# Fitting a nanobody to glyoxalase domain-containing protein 5

How do you grip a largely helical surface where small hydrophobic side chains sit among polar and charged ones? That is the problem posed by this site on glyoxalase domain-containing protein 5. A binder has to cover alanines and a valine while accommodating nearby threonines, a histidine, an aspartate and a lysine.

The target sequence: MALLAARSFMSHFQKSCLKIVSIQTPGLVRLKGTCPIELSHLDHLVLTVKSVPNTVTFYTTVLGMEVITFKGNRKALGFGKQKFNLHQLGQEFEPKAKHPTSGSADLCLITKTPLDTVAAHLKVCGVSIEEGPVERTGAVGTITSLYFRDPDHNLIEVSNYSQSEADGSS

The starting nanobody: EVQLVESGGGLVQAGESLRLSCAASGSLSSTAVMGWYRQPPGKQREGVAAIYPGDKTFYAESVKGRFAISKANAKNTVYLQMNSLRPEDTAVYYCKVFQNFKDYWGQGTQVTVSS

Predicted starting complex, target first:
Amino acid sequence: MALLAARSFMSHFQKSCLKIVSIQTPGLVRLKGTCPIELSHLDHLVLTVKSVPNTVTFYTTVLGMEVITFKGNRKALGFGKQKFNLHQLGQEFEPKAKHPTSGSADLCLITKTPLDTVAAHLKVCGVSIEEGPVERTGAVGTITSLYFRDPDHNLIEVSNYSQSEADGSS
Amino acid sequence: EVQLVESGGGLVQAGESLRLSCAASGSLSSTAVMGWYRQPPGKQREGVAAIYPGDKTFYAESVKGRFAISKANAKNTVYLQMNSLRPEDTAVYYCKVFQNFKDYWGQGTQVTVSS
Repeated sequence: MALLAARSFMSHFQKSCLKIVSIQTPGLVRLKGTCPIELSHLDHLVLTVKSVPNTVTFYTTVLGMEVITFKGNRKALGFGKQKFNLHQLGQEFEPKAKHPTSGSADLCLITKTPLDTVAAHLKVCGVSIEEGPVERTGAVGTITSLYFRDPDHNLIEVSNYSQSEADGSS
Repeated sequence: EVQLVESGGGLVQAGESLRLSCAASGSLSSTAVMGWYRQPPGKQREGVAAIYPGDKTFYAESVKGRFAISKANAKNTVYLQMNSLRPEDTAVYYCKVFQNFKDYWGQGTQVTVSS
């Protein structure tokens, strides 16, 4: 037990260390094990925009988001249990992204509104549908999507989850 | 297939009212969106008003407070009440039904608002 167990323990420990060293990237220690952090959801994102009033008008009119005013004159756009905080390009609030950039976001928003209704509303608002309806892979299953642009040319995807994936109950 | 017939257009003076009607025939989906578009002289066709399933309405900013969209109880006719008309409202007005990712258009009816 003592000699064989000690040898087995040391061999396992050394092999694990060599794996870490042999595949290690510069400046980062290769860690083993399960991360103890458990994230539940995205609370908010910050969008840097060329015009806060134009962005507010677009998202409230086209996508039915709620305008939130906080800390004096700061604006956010609420939907579900999330929000987009808005920073005016060149007048961002600290702390901020290292390179705040307008038009750099690709966003996927899930709705239970039928995509027929979404498409009709985009057309009434004069918003061009760039692509869709098309199937895509969402975070937890198949989605059907429409793609269009906001005023800063961020790519906006609005999607329904597949009813057949949810129809385990039918 | 859906067929749409508009009526109620004409020549009016600024400040007057008109009511447009659009009778739909054929197979309407419960998810159909019905609405009005207009094409001013020399300009692109633009959305004016829509009525969605559940009777929610939407208006272009230029007509909000002056125009009202509604449906008859039979649900196959959509109306556009146009009040306080301006010369800028001069256009061909088109009824549209959108369902199953297809547009169905009426023939259009001319509205001319003189000063």

All structures and binding outcomes here are computed, not measured. Numbering runs sequentially along each chain and follows no antibody scheme. Each variant is built on the best design so far, called the reference, and compared with it.

## 1. Would Phe58Leu be preferred over the starting design?

No, the starting design is predicted to bind better. In the binder's CDR2 loop, Phe58 rests against target Thr61, His121, Val124 and Cys125. Leucine only grazes His121 and Val124, apparently lacking the ring's reach.

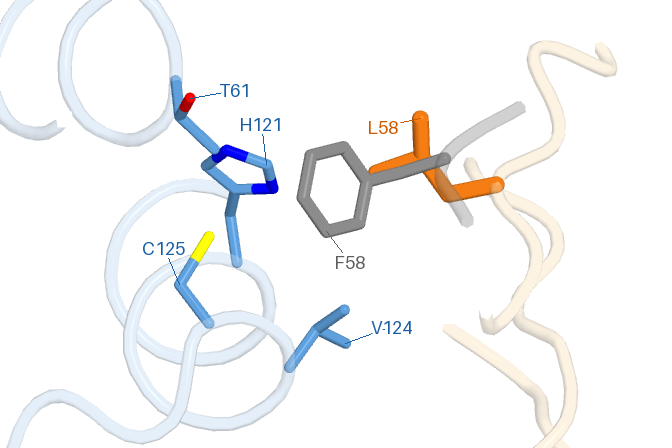
Phe58Leu, with the old side chain gray, the new one orange, and target Thr61, His121, Val124 and Cys125 blue. The close-ups each come from a single predicted structure, whose polar contacts are dashed; the discussion ignores those that don't recur across predictions.

## 2. Does Asp103Glu compromise recognition of the target?

No, predicted recognition improves, and this variant becomes the reference. Asp103, in the binder's CDR3, forms a salt bridge with target Lys123. Glutamate keeps the bridge and also packs against the lysine, probably thanks to its extra methylene group. Binder Ala50 loses contact with target Val124.

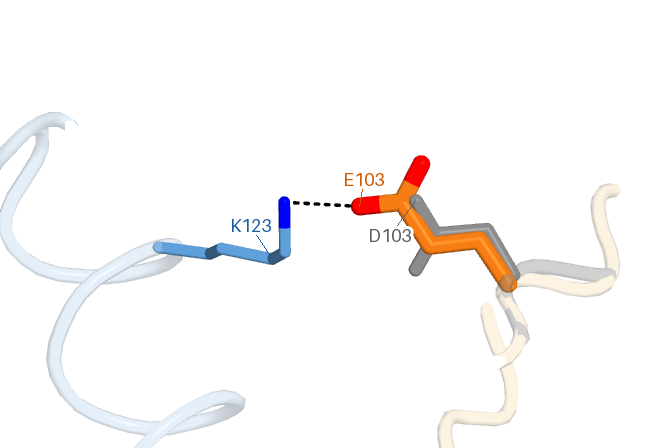
Asp103Glu beside target Lys123.

## 3. Is Phe101Trp worth making?

Probably, yes: a gain in binding is predicted, and the mutation is kept. In CDR3, Phe101 covers target Leu115, Asp116, Ala119 and Pro133. Tryptophan's larger ring system retains these and reaches Leu146, while binder Ala50 regains target Val124.

The added hydrophobic contact seems to outweigh several costs. Binder positions 100 and 101 lose their backbone hydrogen bonds to target Asp116. Target Lys123 loses contact with binder Phe98 and now lies near the like charge of binder Lys96.

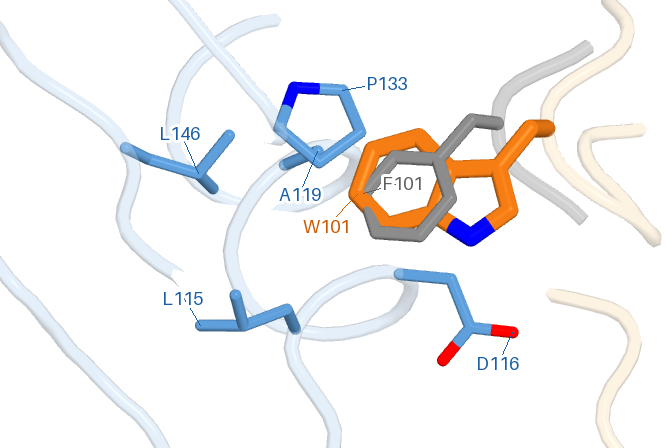
Phe101Trp with target Leu115, Asp116, Ala119, Pro133 and Leu146.

## 4. Does Phe58Met strengthen or weaken the complex?

It greatly weakens the modelled complex. Of the target patch under the phenyl ring, methionine holds only His121. Binder Tyr37 also loses its packing against target Val124 and its hydrogen bond to that residue's backbone, and binder Tyr52 leaves target Thr117.

A new hydrogen bond from binder Thr31 to target Asp116 does not compensate. The rigid ring may help seat its neighbours in a way that a flexible chain cannot.

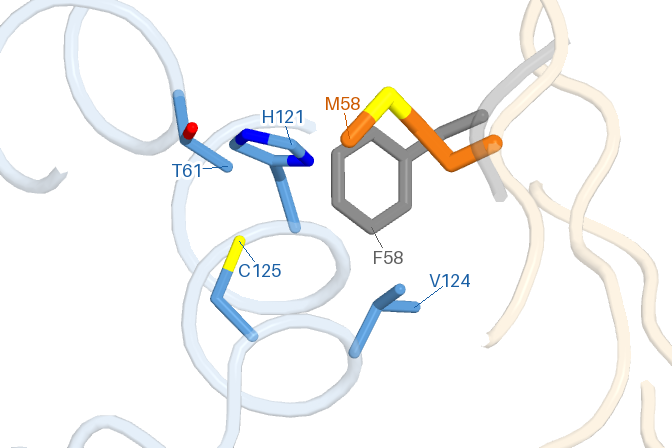
Phe58Met with target Thr61, His121, Val124 and Cys125.

## 5. Would Phe58Leu be preferred over the current reference?

No, the reference is predicted to bind far better. Leucine again gives up target Thr61 and Cys125 and merely brushes His121 and Val124. Binder Tyr37 and Tyr52 suffer the same losses as with methionine, although Phe98 recovers target Lys123. Hydrophobicity alone seems insufficient at position 58.

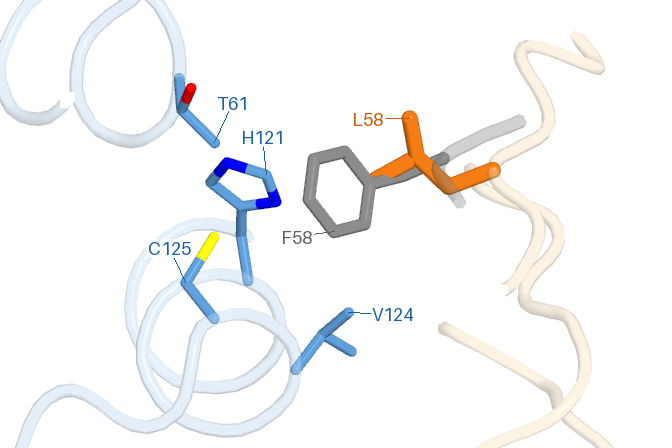
Phe58Leu facing target Thr61, His121, Val124 and Cys125.

## 6. Does Val33Asn + Asn100Gly compromise recognition?

No, recognition is expected to improve, and both mutations carry forward. In CDR1, Val33 touches only target Ala120. Asparagine keeps that contact and adds packing and a hydrogen bond with Thr117, a natural partner for an amide.

Binder position 100, in CDR3, has no stable target contact before or after. The new hydrogen bond is a plausible explanation, but glycine could also alter the loop's flexibility, so the two contributions cannot be separated.

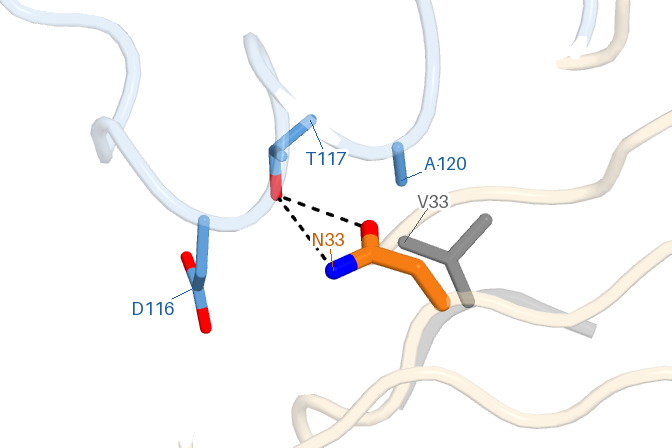
Val33Asn with target Asp116, Thr117 and Ala120.

## 7. Is Asn33Lys worth making?

Probably not; binding is predicted to fall sharply. Asn33 fits against target Thr117 and Ala120, but with lysine the nanobody has no reliable modelled placement. A long, charged side chain may be hard to accommodate here, though there are no trustworthy contacts to confirm that.

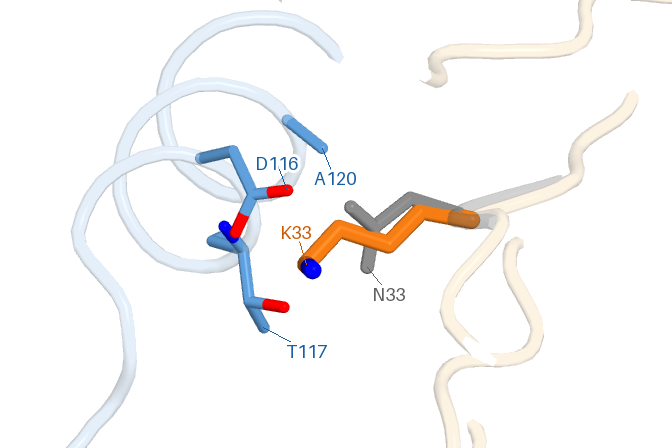
Asn33Lys laid onto the reference's pose, with target Asp116, Thr117 and Ala120.

## 8. Does Trp101Tyr strengthen or weaken the complex?

Neither: predicted binding is about the same, so Trp101 stays. Tyrosine loses target Leu146 but keeps the other packing partners and hydrogen-bonds with Asp116. Binder Gly100 adds a backbone hydrogen bond to that aspartate, and binder Phe98 touches target Lys123. These gains plausibly offset the smaller ring.

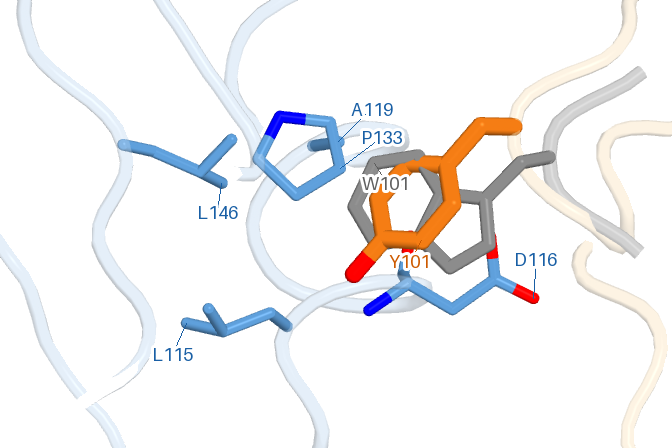
Trp101Tyr with target Leu115, Asp116, Ala119, Pro133 and Leu146.

## 9. Would Asn33Asp be preferred for engaging the target?

No, the reference is expected to bind much better. Aspartate is nearly the same shape as the asparagine that bonds to target Thr117, yet this variant cannot be placed with confidence. Losing the amide's hydrogen-bond donor or bringing negative charge near target Asp116 could be responsible, but both ideas rest on chemistry alone.

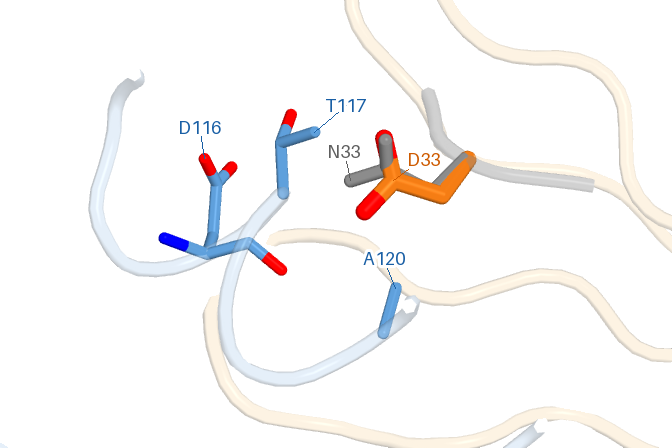
Asn33Asp laid onto the reference's pose, with target Asp116, Thr117 and Ala120.

## 10. Does Phe98Trp + Glu103Tyr compromise recognition?

Yes, predicted recognition suffers badly. In CDR3, Phe98 lies across target Asp116, Ala119 and Ala120, whereas tryptophan contacts Ala120 and Lys123. Tyrosine at 103 gives up the salt bridge to target Lys123 and finds no lasting partner. The shifted packing, the missing charge or both could account for the drop.

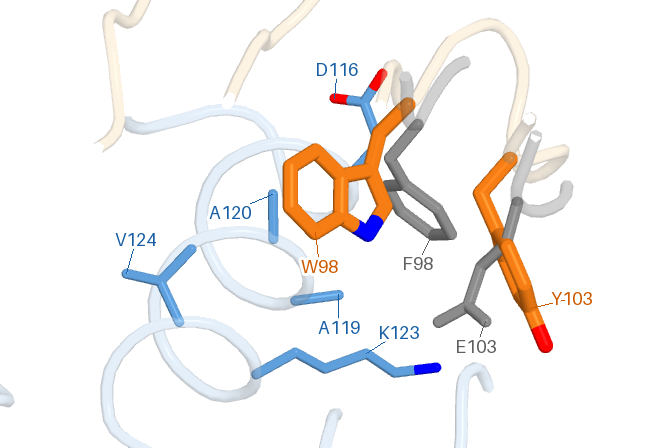
Phe98Trp + Glu103Tyr with target Asp116, Ala119, Ala120, Lys123 and Val124.

## 11. Is Tyr52Leu worth making?

Probably not; a large loss of binding is predicted. Tyr52, in CDR2, sits against target Thr117 and His121 and hydrogen-bonds to the histidine. Leucine has neither the ring nor the hydroxyl. The variant's binding geometry is uncertain, so contacts cannot tell us which matters more.

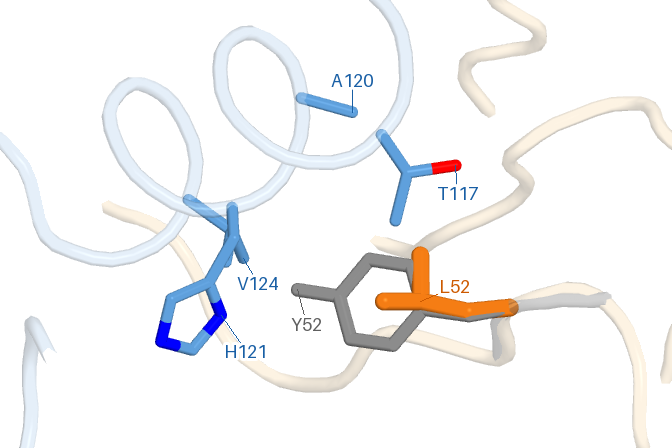
Tyr52Leu laid onto the reference's pose, with target Thr117, Ala120, His121 and Val124.

## 12. Does Asn33Met + Phe98Met strengthen or weaken the complex?

It weakens the modelled complex. Met33 touches target Asp116, Thr117 and Ala120 but lacks asparagine's hydrogen bond. Met98 keeps target Asp116 and Ala120 while losing Ala119. Either loss could matter, and this pair does not distinguish them.

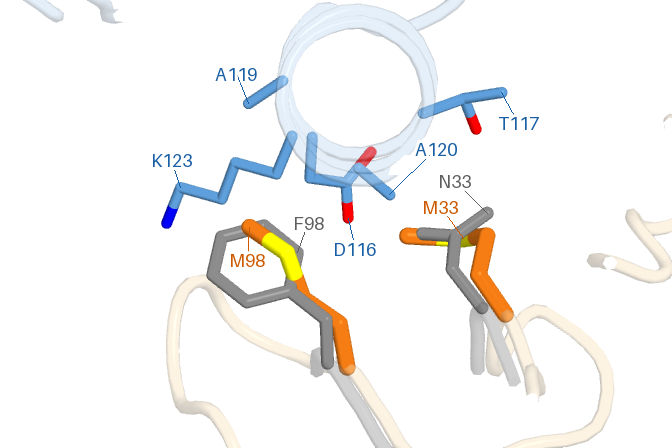
Asn33Met + Phe98Met with target Asp116, Thr117, Ala119, Ala120 and Lys123.

## 13. Would Asn33Phe be preferred over the reference?

No, computed binding strongly favors the reference. Despite its size, phenylalanine contacts only target Ala120. The hydrogen bond and packing with Thr117 disappear, and binder Tyr52 also loses that threonine. This suggests that a bulky ring disturbs the local fit.

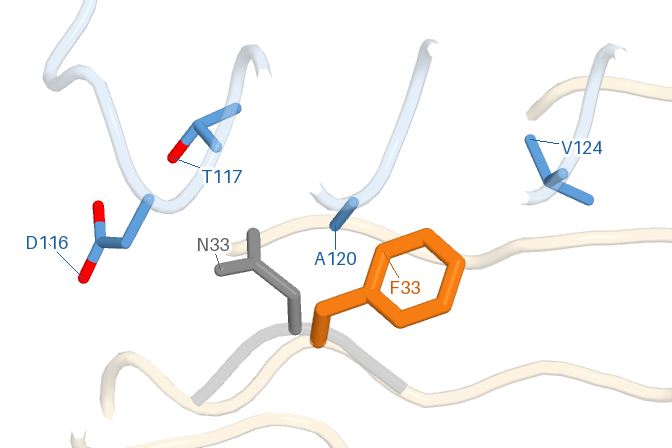
Asn33Phe with target Asp116, Thr117, Ala120 and Val124.

## 14. Does Asn33Ser + Phe58Leu compromise recognition?

Yes, severely, according to the prediction. Serine loses the hydrogen bond and only skims target Thr117 and Ala120, while leucine reduces the ring's broad contact to a light touch on His121 and Val124. Binder Tyr37 again lets go of target Val124, although Phe98 picks up target Lys123. Since Phe58Leu is harmful alone, serine's share is unclear.

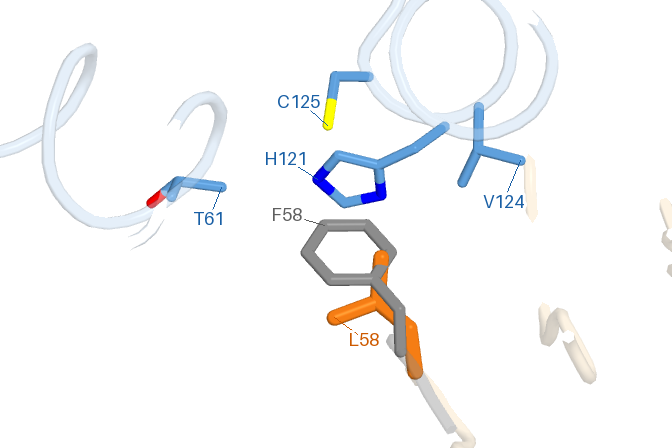
The Phe58Leu mutation of this pair, with target Thr61, His121, Val124 and Cys125.

## 15. Is Phe58Val worth making?

Probably not; binding is expected to drop steeply. Valine retains target His121 but loses Thr61, Val124 and Cys125. Like leucine and methionine, it seems unable to replace a broad aromatic face.

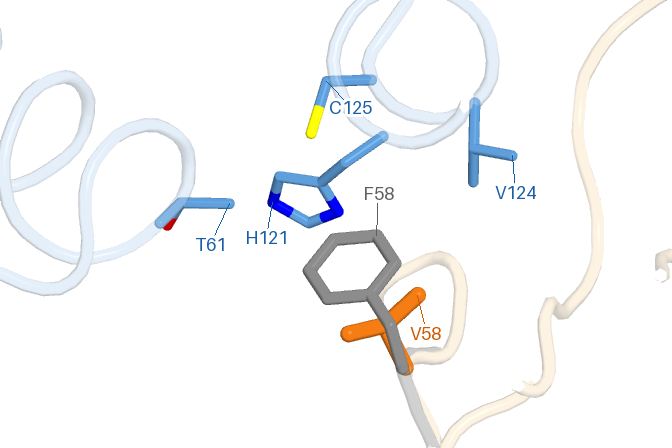
Phe58Val with target Thr61, His121, Val124 and Cys125.

## What this target wants from a binder

The best design carries Val33Asn + Asn100Gly + Phe101Trp + Asp103Glu. It is predicted to bind far better than the starting nanobody, and its interface is modelled with confidence.

Its sequence: EVQLVESGGGLVQAGESLRLSCAASGSLSSTANMGWYRQPPGKQREGVAAIYPGDKTFYAESVKGRFAISKANAKNTVYLQMNSLRPEDTAVYYCKVFQGWKEYWGQGTQVTVSS

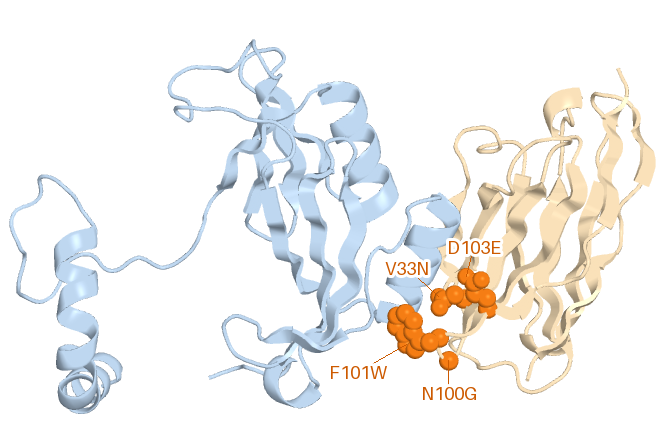
The final complex, with the target pale blue, the binder pale orange and the side chains that differ from the start as orange spheres.

The predictions favor aromatic side chains spread over the helical surface. Binder Phe58 covers the target patch around His121 and Val124, Tyr52 hydrogen-bonds to His121, and position 101 takes tryptophan or tyrosine about equally well near target Leu115 and Pro133. Binder Phe98 and framework Tyr37 add further contact, though neither is tested alone.

Around these rings, the predictions favor well-matched polar partners: glutamate at binder position 103 for target Lys123, and a compact, neutral asparagine at 33 for target Thr117. Binder Gly100 accompanies that asparagine, but its own value is unknown.

They disfavor leucine, methionine or valine at binder position 58, leucine at 52, and charge or a bulky ring at 33. Enlarging Phe98 while removing the acid at 103 is also predicted to be costly.